# Mutating a nanobody against a ribbon-helix-helix protein

The target is a ribbon-helix-helix domain-containing protein from Alphaproteobacteria.

Target sequence: MEKTDLICKNIRIGTHRTSMRLENEIWSALEEIAHREHCKMNAICDLVNHNRPRELSLTAAVRLFIITYFRKAATEEGHFRAGHGKLATLLNTPSNPLPATTHPEISMQDGPRAE

Starting nanobody, numbered sequentially along the chain: QVQLVESGGGLVQAGDSLRLSCAASGRTSSTNAYAWFRQAPGKEREFVAAIIKFFGFTYYADSVRGRFTISKDNAKNTVNLRMNSLKSEDTAIYYCAAARGGLTSSFTDEDGYDYWGQGTQVTVSS

Folding the sequences together gives this model.
């Protein structure tokens, strides 16, 4: 997915309906949680809505819930299998080049990512 | 098998607060939810509040939301219901209930709860 669009779906909360606009990857993660928990996506959204802080929108609360759900399942072995922990090593390149400096454009263009 | 014993009921005046406790014992490790239900004289038993093992989520009946707080003390294995701003319509026998295994339908449906306490009387006078 090189470009992400928001997808709008109607979700039943208690006795009323509301719409949520979430990226496809977020909808897919929510579906995976519903499958793992043997319940409907609506039930999860209802619980999240009922328990969210008042200052947090439903969509924000759902995104935080999804991140927390999968982070609680993360293990050190899982991080190892995913190759996590290597970034500093990958970014450690010699900085003292010859006259024809070989400075990989990609490694200098990697900026910090927020989120 | 799970055994549930309620305590903390009594007679109070409207506007008062009261704290109910439910002591759970036995094979509680497989319990996925605890709830309080209540039954007023001449009425059907109704859902009050639930606390769910999944993420520690809570769920409240509209009539008590904002006034009642359900919590669980895992060290003491007790489920508590703090009831503030009590009204005469809160007069009822309060029952603690527990659900094993997966929750198949609704946390508000008494049929989803496998174990029940004997109840504790709460009376709110005007």
């Amino acid at each position: 997915m090189e470009k992400t669009d928001l997808i709008c779906k109607n979700i039943r909360i208690g006795t009323h309906r509301t719409s949520m606009r979430l990226e496809n990857e977020i909808w897919s993660a929510l579906e995976e949680i519903a499958h793992r928990e043997h319940c409907k996506m609506n039930a999860i959204c209802d619980l999240v809505n009922h328990n969210r802080p008042r200052e947090l929108s439903l969509t924000a609360a759902v995104r935080l819930f999804i991140i927390t759900y999968f982070r609680k399942a993360a293990t050190e072995e899982g991080h190892f299998r995913a190759g996590h922990g290597k970034l500093a090593t990958l970014l450690n390149t010699p900085s003292n080049p010859l006259p024809a400096t070989t400075h990989p454009e990609i490694s200098m263009q990697d900026g910090p990512r927020a989120e | 098998q799970v055994q549930l014993v309620e305590s903390g009921g009594g007679l109070v005046q409207a506007g008062d607060s009261l704290r109910l406790s439910c002591a759970a014992s036995g094979r509680t490790s497989s319990t996925n939810a605890y709830a309080w239900f209540r039954q007023a004289p001449g009425k059907e038993r109704e859902f009050v509040a639930a606390i769910i093992k999944f993420f520690g989520f809570t769920y409240y009946a509209d009539s008590v939301r904002g006034r009642f707080t359900i919590s669980k003390d895992n060290a003491k294995n007790t489920v508590n219901l703090r009831m503030n701003s009590l009204k005469s319509e809160d007069t009822a026998i309060y029952y603690c209930a527990a659900a094993r295994g997966g929750l198949t339908s609704s946390f508000t449906d008494e049929d989803g709860y496998d174990y029940w306490g004997q109840g504790t009387q709460v009376t709110v006078s005007s």

All structures and binding effects here are computed, not measured.

## F57T

Does F57T improve predicted binding to the target?

Result: No, it makes predicted binding far worse.

The nanobody's Phe57, in CDR2, rests against target Leu47, Val48, Asn51 and Phe65. With threonine, no reliable pose emerges, probably because a small, polar side chain cannot cover this mostly hydrophobic patch.

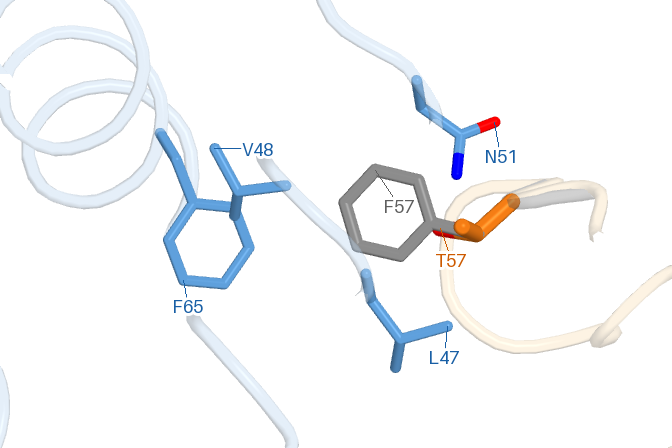
F57T overlaid beside target Leu47, Val48, Asn51 and Phe65, with the old side chain gray, the new one orange and target residues blue. Here and below, any dashes link polar atoms that lie close in one sampled model; a bond that most other predictions lack is treated as absent in the text.

## T58S, Y59F and F107W

With T58S, Y59F and F107W, is modelled binding tightened or loosened?

Result: Greatly loosened, by the look of the model.

In the parent sequence, CDR2's Thr58 and Tyr59 hydrogen-bond to target Asn51 and Asp46 respectively, while CDR3's Phe107 touches target Leu47. The mutant has no dependable pose. Removing the tyrosine hydroxyl or enlarging the ring at 107 could hurt, but the effects cannot be separated.

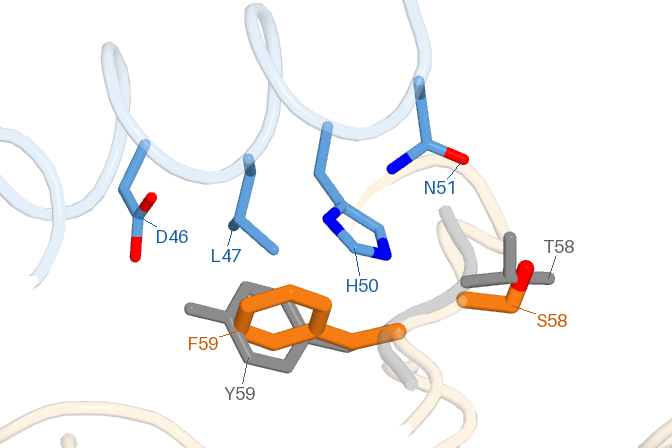
Y59F and T58S with target Asp46, Leu47, His50 and Asn51.

## D109S

Compared with the parent sequence, does the D109S mutant have better predicted binding?

Result: Yes, predicted binding improves.

Neither aspartate nor serine at this CDR3 position makes lasting contact with the target. The pose shifts, however, and the nanobody's Leu103 now meets target Leu47. The benefit seems indirect, perhaps because removing a charge lets the loop settle differently. D109S joins the parent sequence.

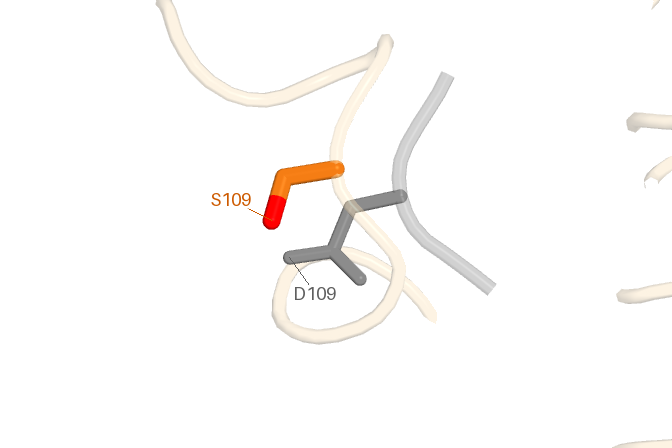
D109S, with no target residue near enough to draw.

## F54L

Does F54L tend to improve or spoil binding in the model?

Result: It tends to improve modelled binding.

Leucine at this CDR2 position touches the same target residues as phenylalanine: Glu37, Phe65 and Tyr69. As the pose shifts, the nanobody's Tyr60 gains packing against target His50 and its Phe107 reaches target Ala43, while its Leu103 leaves target Cys39 and Leu47. The smaller hydrophobic side chain may let the nanobody seat better. F54L is carried forward.

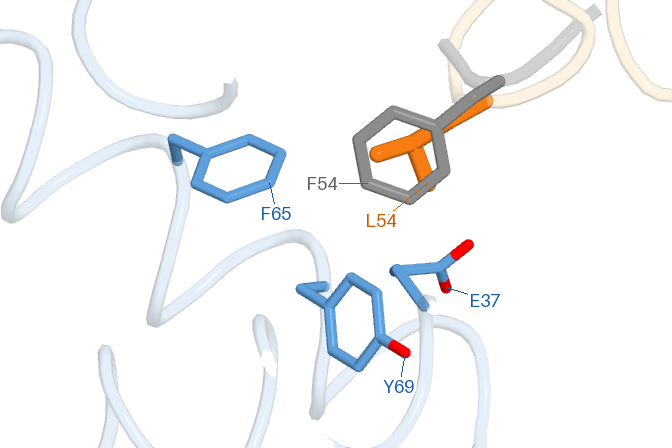
F54L with target Glu37, Phe65 and Tyr69.

## F107L

What does F107L do to predicted affinity?

Result: It lowers predicted affinity sharply.

The nanobody's Phe107 spans target Ala43 and Leu47, whereas leucine reaches only Leu47. Framework Tyr60 also loses its packing against target His50. Hydrophobicity alone seems insufficient here, and the ring's breadth probably matters.

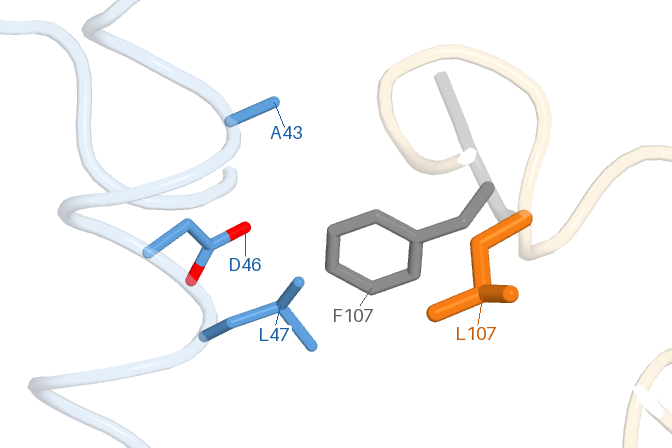
F107L with target Ala43, Asp46 and Leu47.

## T58V

Is computed binding preserved, improved or reduced following T58V?

Result: Computed binding is roughly preserved.

The nanobody's Thr58 hydrogen-bonds to target Asn51 through both backbone and side chain. Valine has a similar shape but no hydroxyl, and keeps only the backbone bond, so the hydroxyl appears dispensable. With nothing gained, the parent sequence retains threonine.

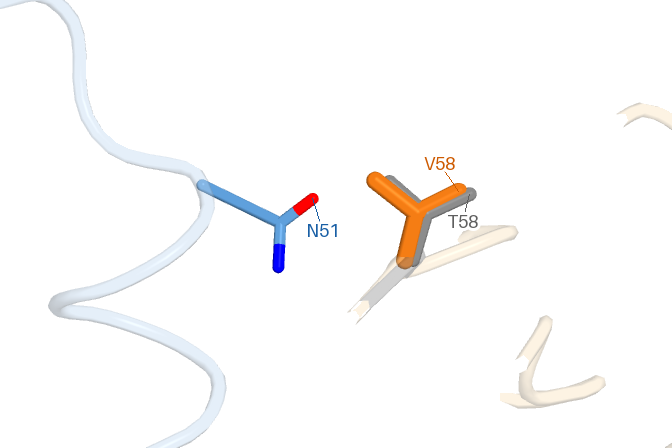
T58V with target Asn51.

## I52F, A99K and T104S

Do I52F, A99K and T104S together improve predicted binding?

Result: Yes, predicted binding is better.

In CDR2, Phe52 lies against target Leu47, as isoleucine did. In CDR3, position 99 makes no stable contact before or after, and position 104 goes from grazing target His38 to grazing Cys39.

The clearer changes are elsewhere. The nanobody's Leu103 forms a backbone-to-backbone hydrogen bond with target Glu37 and regains Cys39 and Leu47, although its Leu54 loses contact with Glu37. A better-anchored CDR3 may explain the gain, but no single mutation can be credited. All three enter the parent sequence.

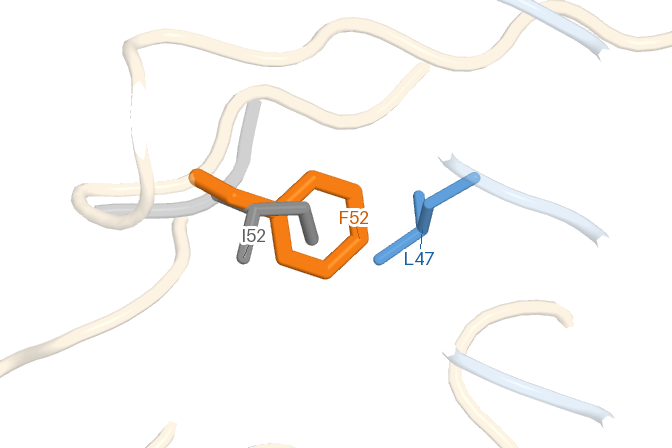
I52F with target Leu47.

## F57S

With F57S, is modelled binding tightened or loosened?

Result: Much loosened, the model suggests.

Serine removes the ring that covers target Leu47, Val48, Asn51 and Phe65, and the mutant finds no convincing pose. As with threonine, a small polar group probably leaves too much of that surface uncovered.

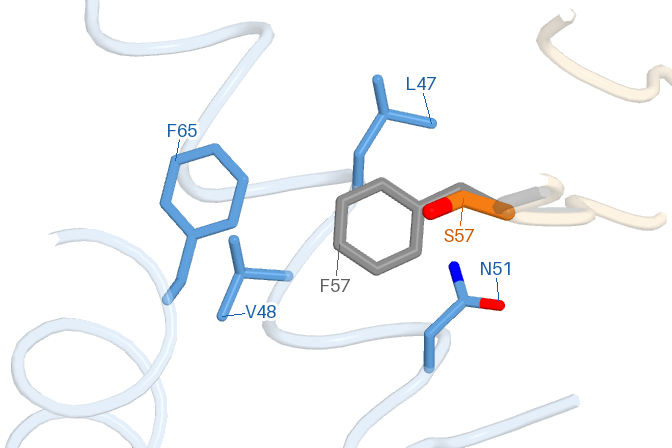
F57S overlaid beside target Leu47, Val48, Asn51 and Phe65.

## F107E

Does the F107E mutant have better predicted binding than the parent sequence?

Result: No, predicted binding declines steeply.

The nanobody's Phe107 now sits against target Ala43, Asp46 and Leu47, and glutamate holds none of these contacts. The nanobody's Ser105 also loses its hydrogen bond to the backbone of target Lys40. Beyond the missing ring, a negative charge is probably unwelcome beside an aspartate and two nonpolar residues.

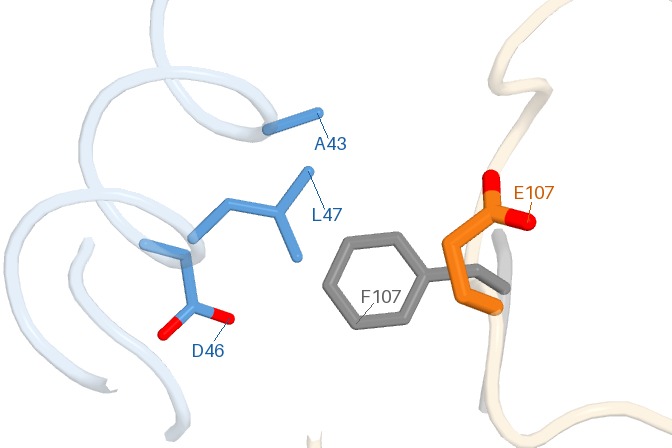
F107E with target Ala43, Asp46 and Leu47.

## F55V, F57Y and S104F

Do F55V, F57Y and S104F tend to improve or spoil modelled binding?

Result: They spoil modelled binding badly.

Valine shrinks CDR2's Phe55, which lies against target Phe65, Thr68, Tyr69 and Lys72. Tyrosine adds a hydroxyl at the largely nonpolar site of residue 57, and phenylalanine adds bulk where Ser104 only brushes target Cys39. No reliable pose results, and any of the three could be responsible.

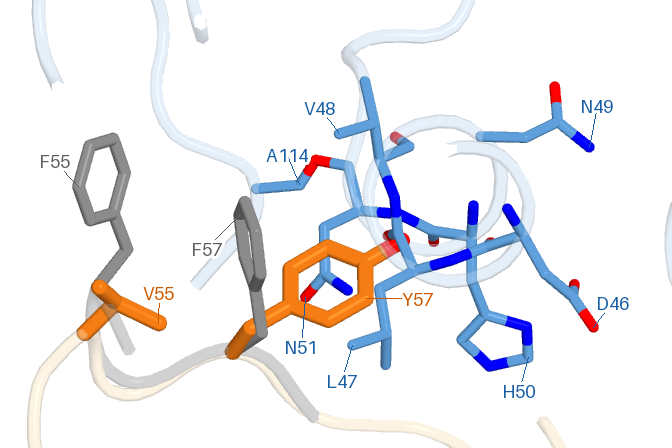
F55V and F57Y overlaid near target Asp46, Leu47, Val48, Asn49, His50 and Asn51.

## F55L

What does F55L do to predicted affinity?

Result: It leaves predicted affinity about the same.

Leucine keeps phenylalanine's contacts with target Phe65, Thr68 and Lys72, giving up only Tyr69. A sizeable hydrophobic side chain seems enough here, even without a ring. The parent sequence keeps Phe55.

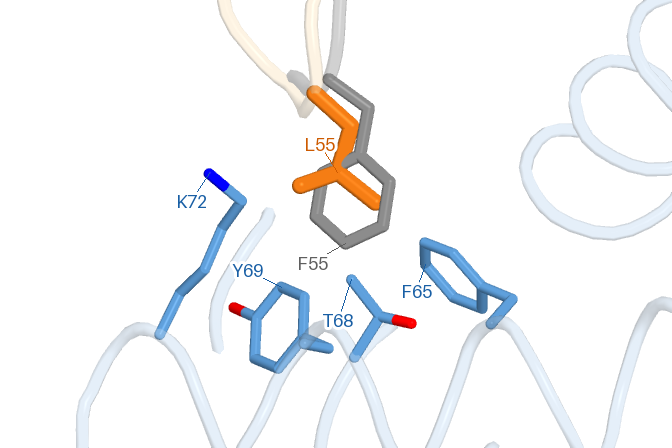
F55L with target Phe65, Thr68, Tyr69 and Lys72.

## F55H, Y59T and L103K

Is computed binding preserved, improved or reduced following F55H, Y59T and L103K?

Result: Computed binding is greatly reduced.

Histidine makes position 55 more polar. Threonine probably lacks the reach of Tyr59, which hydrogen-bonds to target Asp46 and packs against Asp46, Leu47 and His50. Lysine puts a charge where Leu103 meets target Cys39 and Leu47. The mutant has no trustworthy pose, and the blame cannot be apportioned.

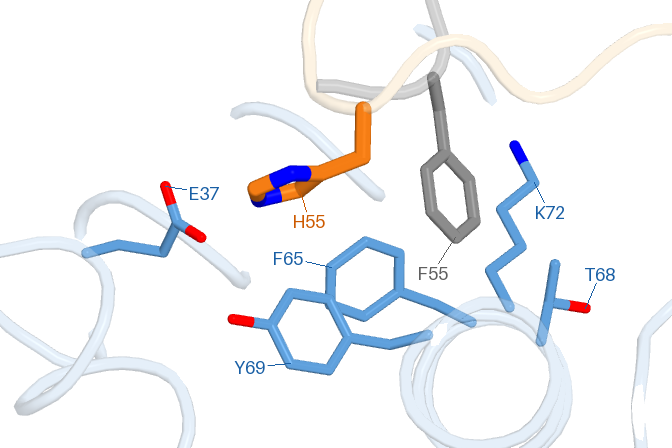
F55H with target Glu37, Phe65, Thr68, Tyr69 and Lys72.

## F52M, L103A and S104Y

Do F52M, L103A and S104Y improve predicted binding?

Result: No, they make predicted binding much worse.

Met52 only skims target Leu47, where phenylalanine packed. Ala103 loses leucine's contacts with target Cys39 and Leu47 and its backbone bond to Glu37. Both Ala103 and Tyr104 merely graze target His38. The pose shifts, and the nanobody's Ser105 loses its bond to target Lys40. CDR3 seems to lose much of its grip, though no one mutation is isolated as the cause.

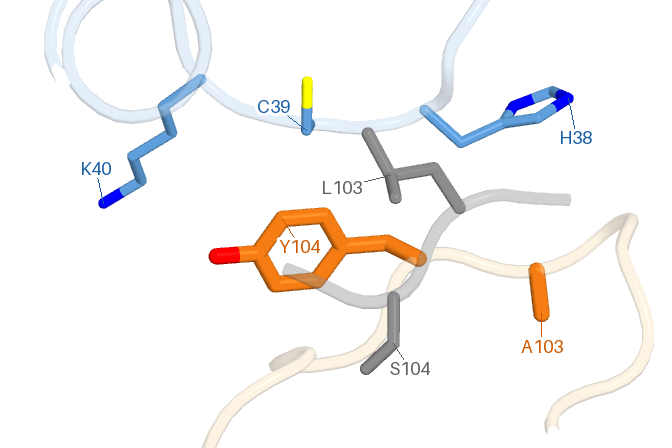
L103A and S104Y with target His38, Cys39 and Lys40, the earlier nanobody overlaid on the mutant's pose.

## F57H

With F57H, is modelled binding tightened or loosened?

Result: Loosened a great deal, according to the model.

Histidine keeps phenylalanine's contacts with target Leu47 and Asn51 but loses Val48 and Phe65. The pose moves, costing framework Arg65 its hydrogen bond to the backbone of target His50, and CDR3's Phe107 its contact with Leu47. A smaller, polar ring apparently cannot replace a hydrophobic one here.

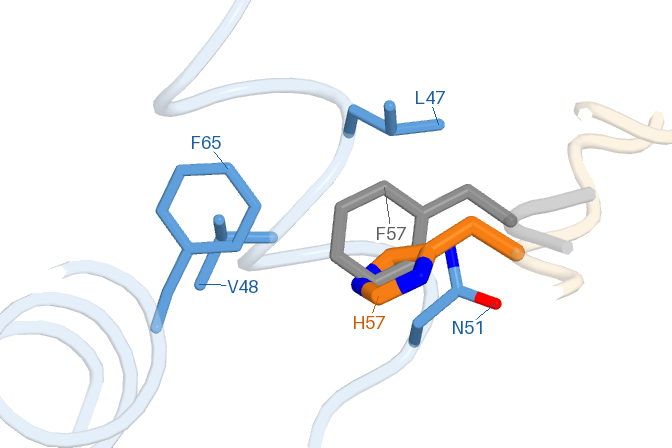
F57H with target Leu47, Val48, Asn51 and Phe65.

## L103V

Does the L103V mutant have better predicted binding than the parent sequence?

Result: No, predicted binding is on a par.

Valine retains the backbone bond to target Glu37 and the contact with Cys39. It trades packing against Leu47 for packing against Glu37, which the nanobody's Leu54 also regains. These changes seem to balance, and Leu103 stays.

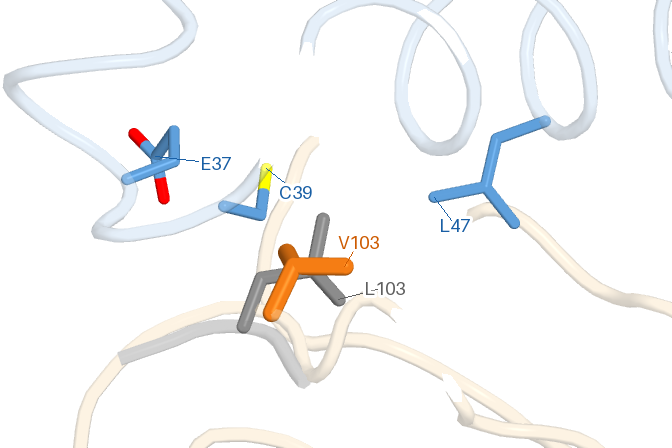
L103V with target Glu37, Cys39 and Leu47.

## The best design

The best design carries I52F, F54L, A99K, T104S and D109S. Its modelled interface is confident, and its predicted binding is far better than the starting nanobody's.

Final sequence: QVQLVESGGGLVQAGDSLRLSCAASGRTSSTNAYAWFRQAPGKEREFVAAIFKLFGFTYYADSVRGRFTISKDNAKNTVNLRMNSLKSEDTAIYYCAAKRGGLSSSFTSEDGYDYWGQGTQVTVSS

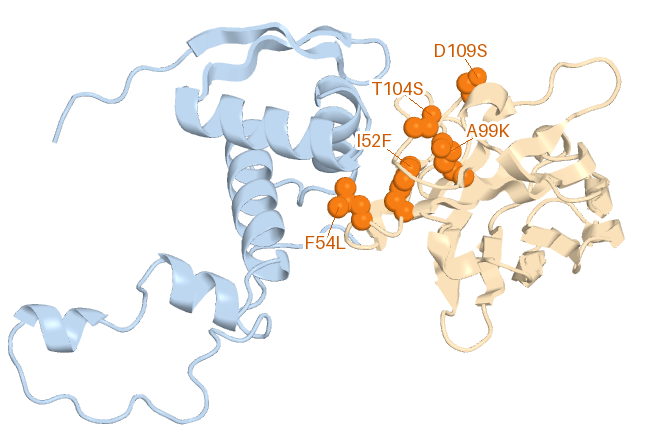
The final complex, with the target pale blue, the nanobody pale orange and the mutated side chains as orange spheres.

## What this target wants

The predictions favor hydrophobic cover around target Leu47, supplied by the nanobody's Phe52, Phe57, Tyr59, Leu103 and Phe107. The strongest case is for phenylalanine at 57 and 107. Against target Phe65 and its neighbors, leucine does better than phenylalanine at nanobody position 54, and either serves at 55.

Hydrogen bonds surround this core. Nanobody Tyr59 bonds to target Asp46, the backbone at 58 to Asn51, and framework Tyr60 and Arg65 to His50. In CDR3, the backbone at 103 bonds to target Glu37, and Ser105 to Lys40. Valine is tolerated at 58 and 103, and serine is preferred to aspartate at 109, apparently indirectly.

The predictions argue against small or polar residues at 57, and against leucine or glutamate at 107. Polar or much smaller residues at 55 and 103, and loss of tyrosine at 59, also look risky, though that evidence comes only from combined mutations.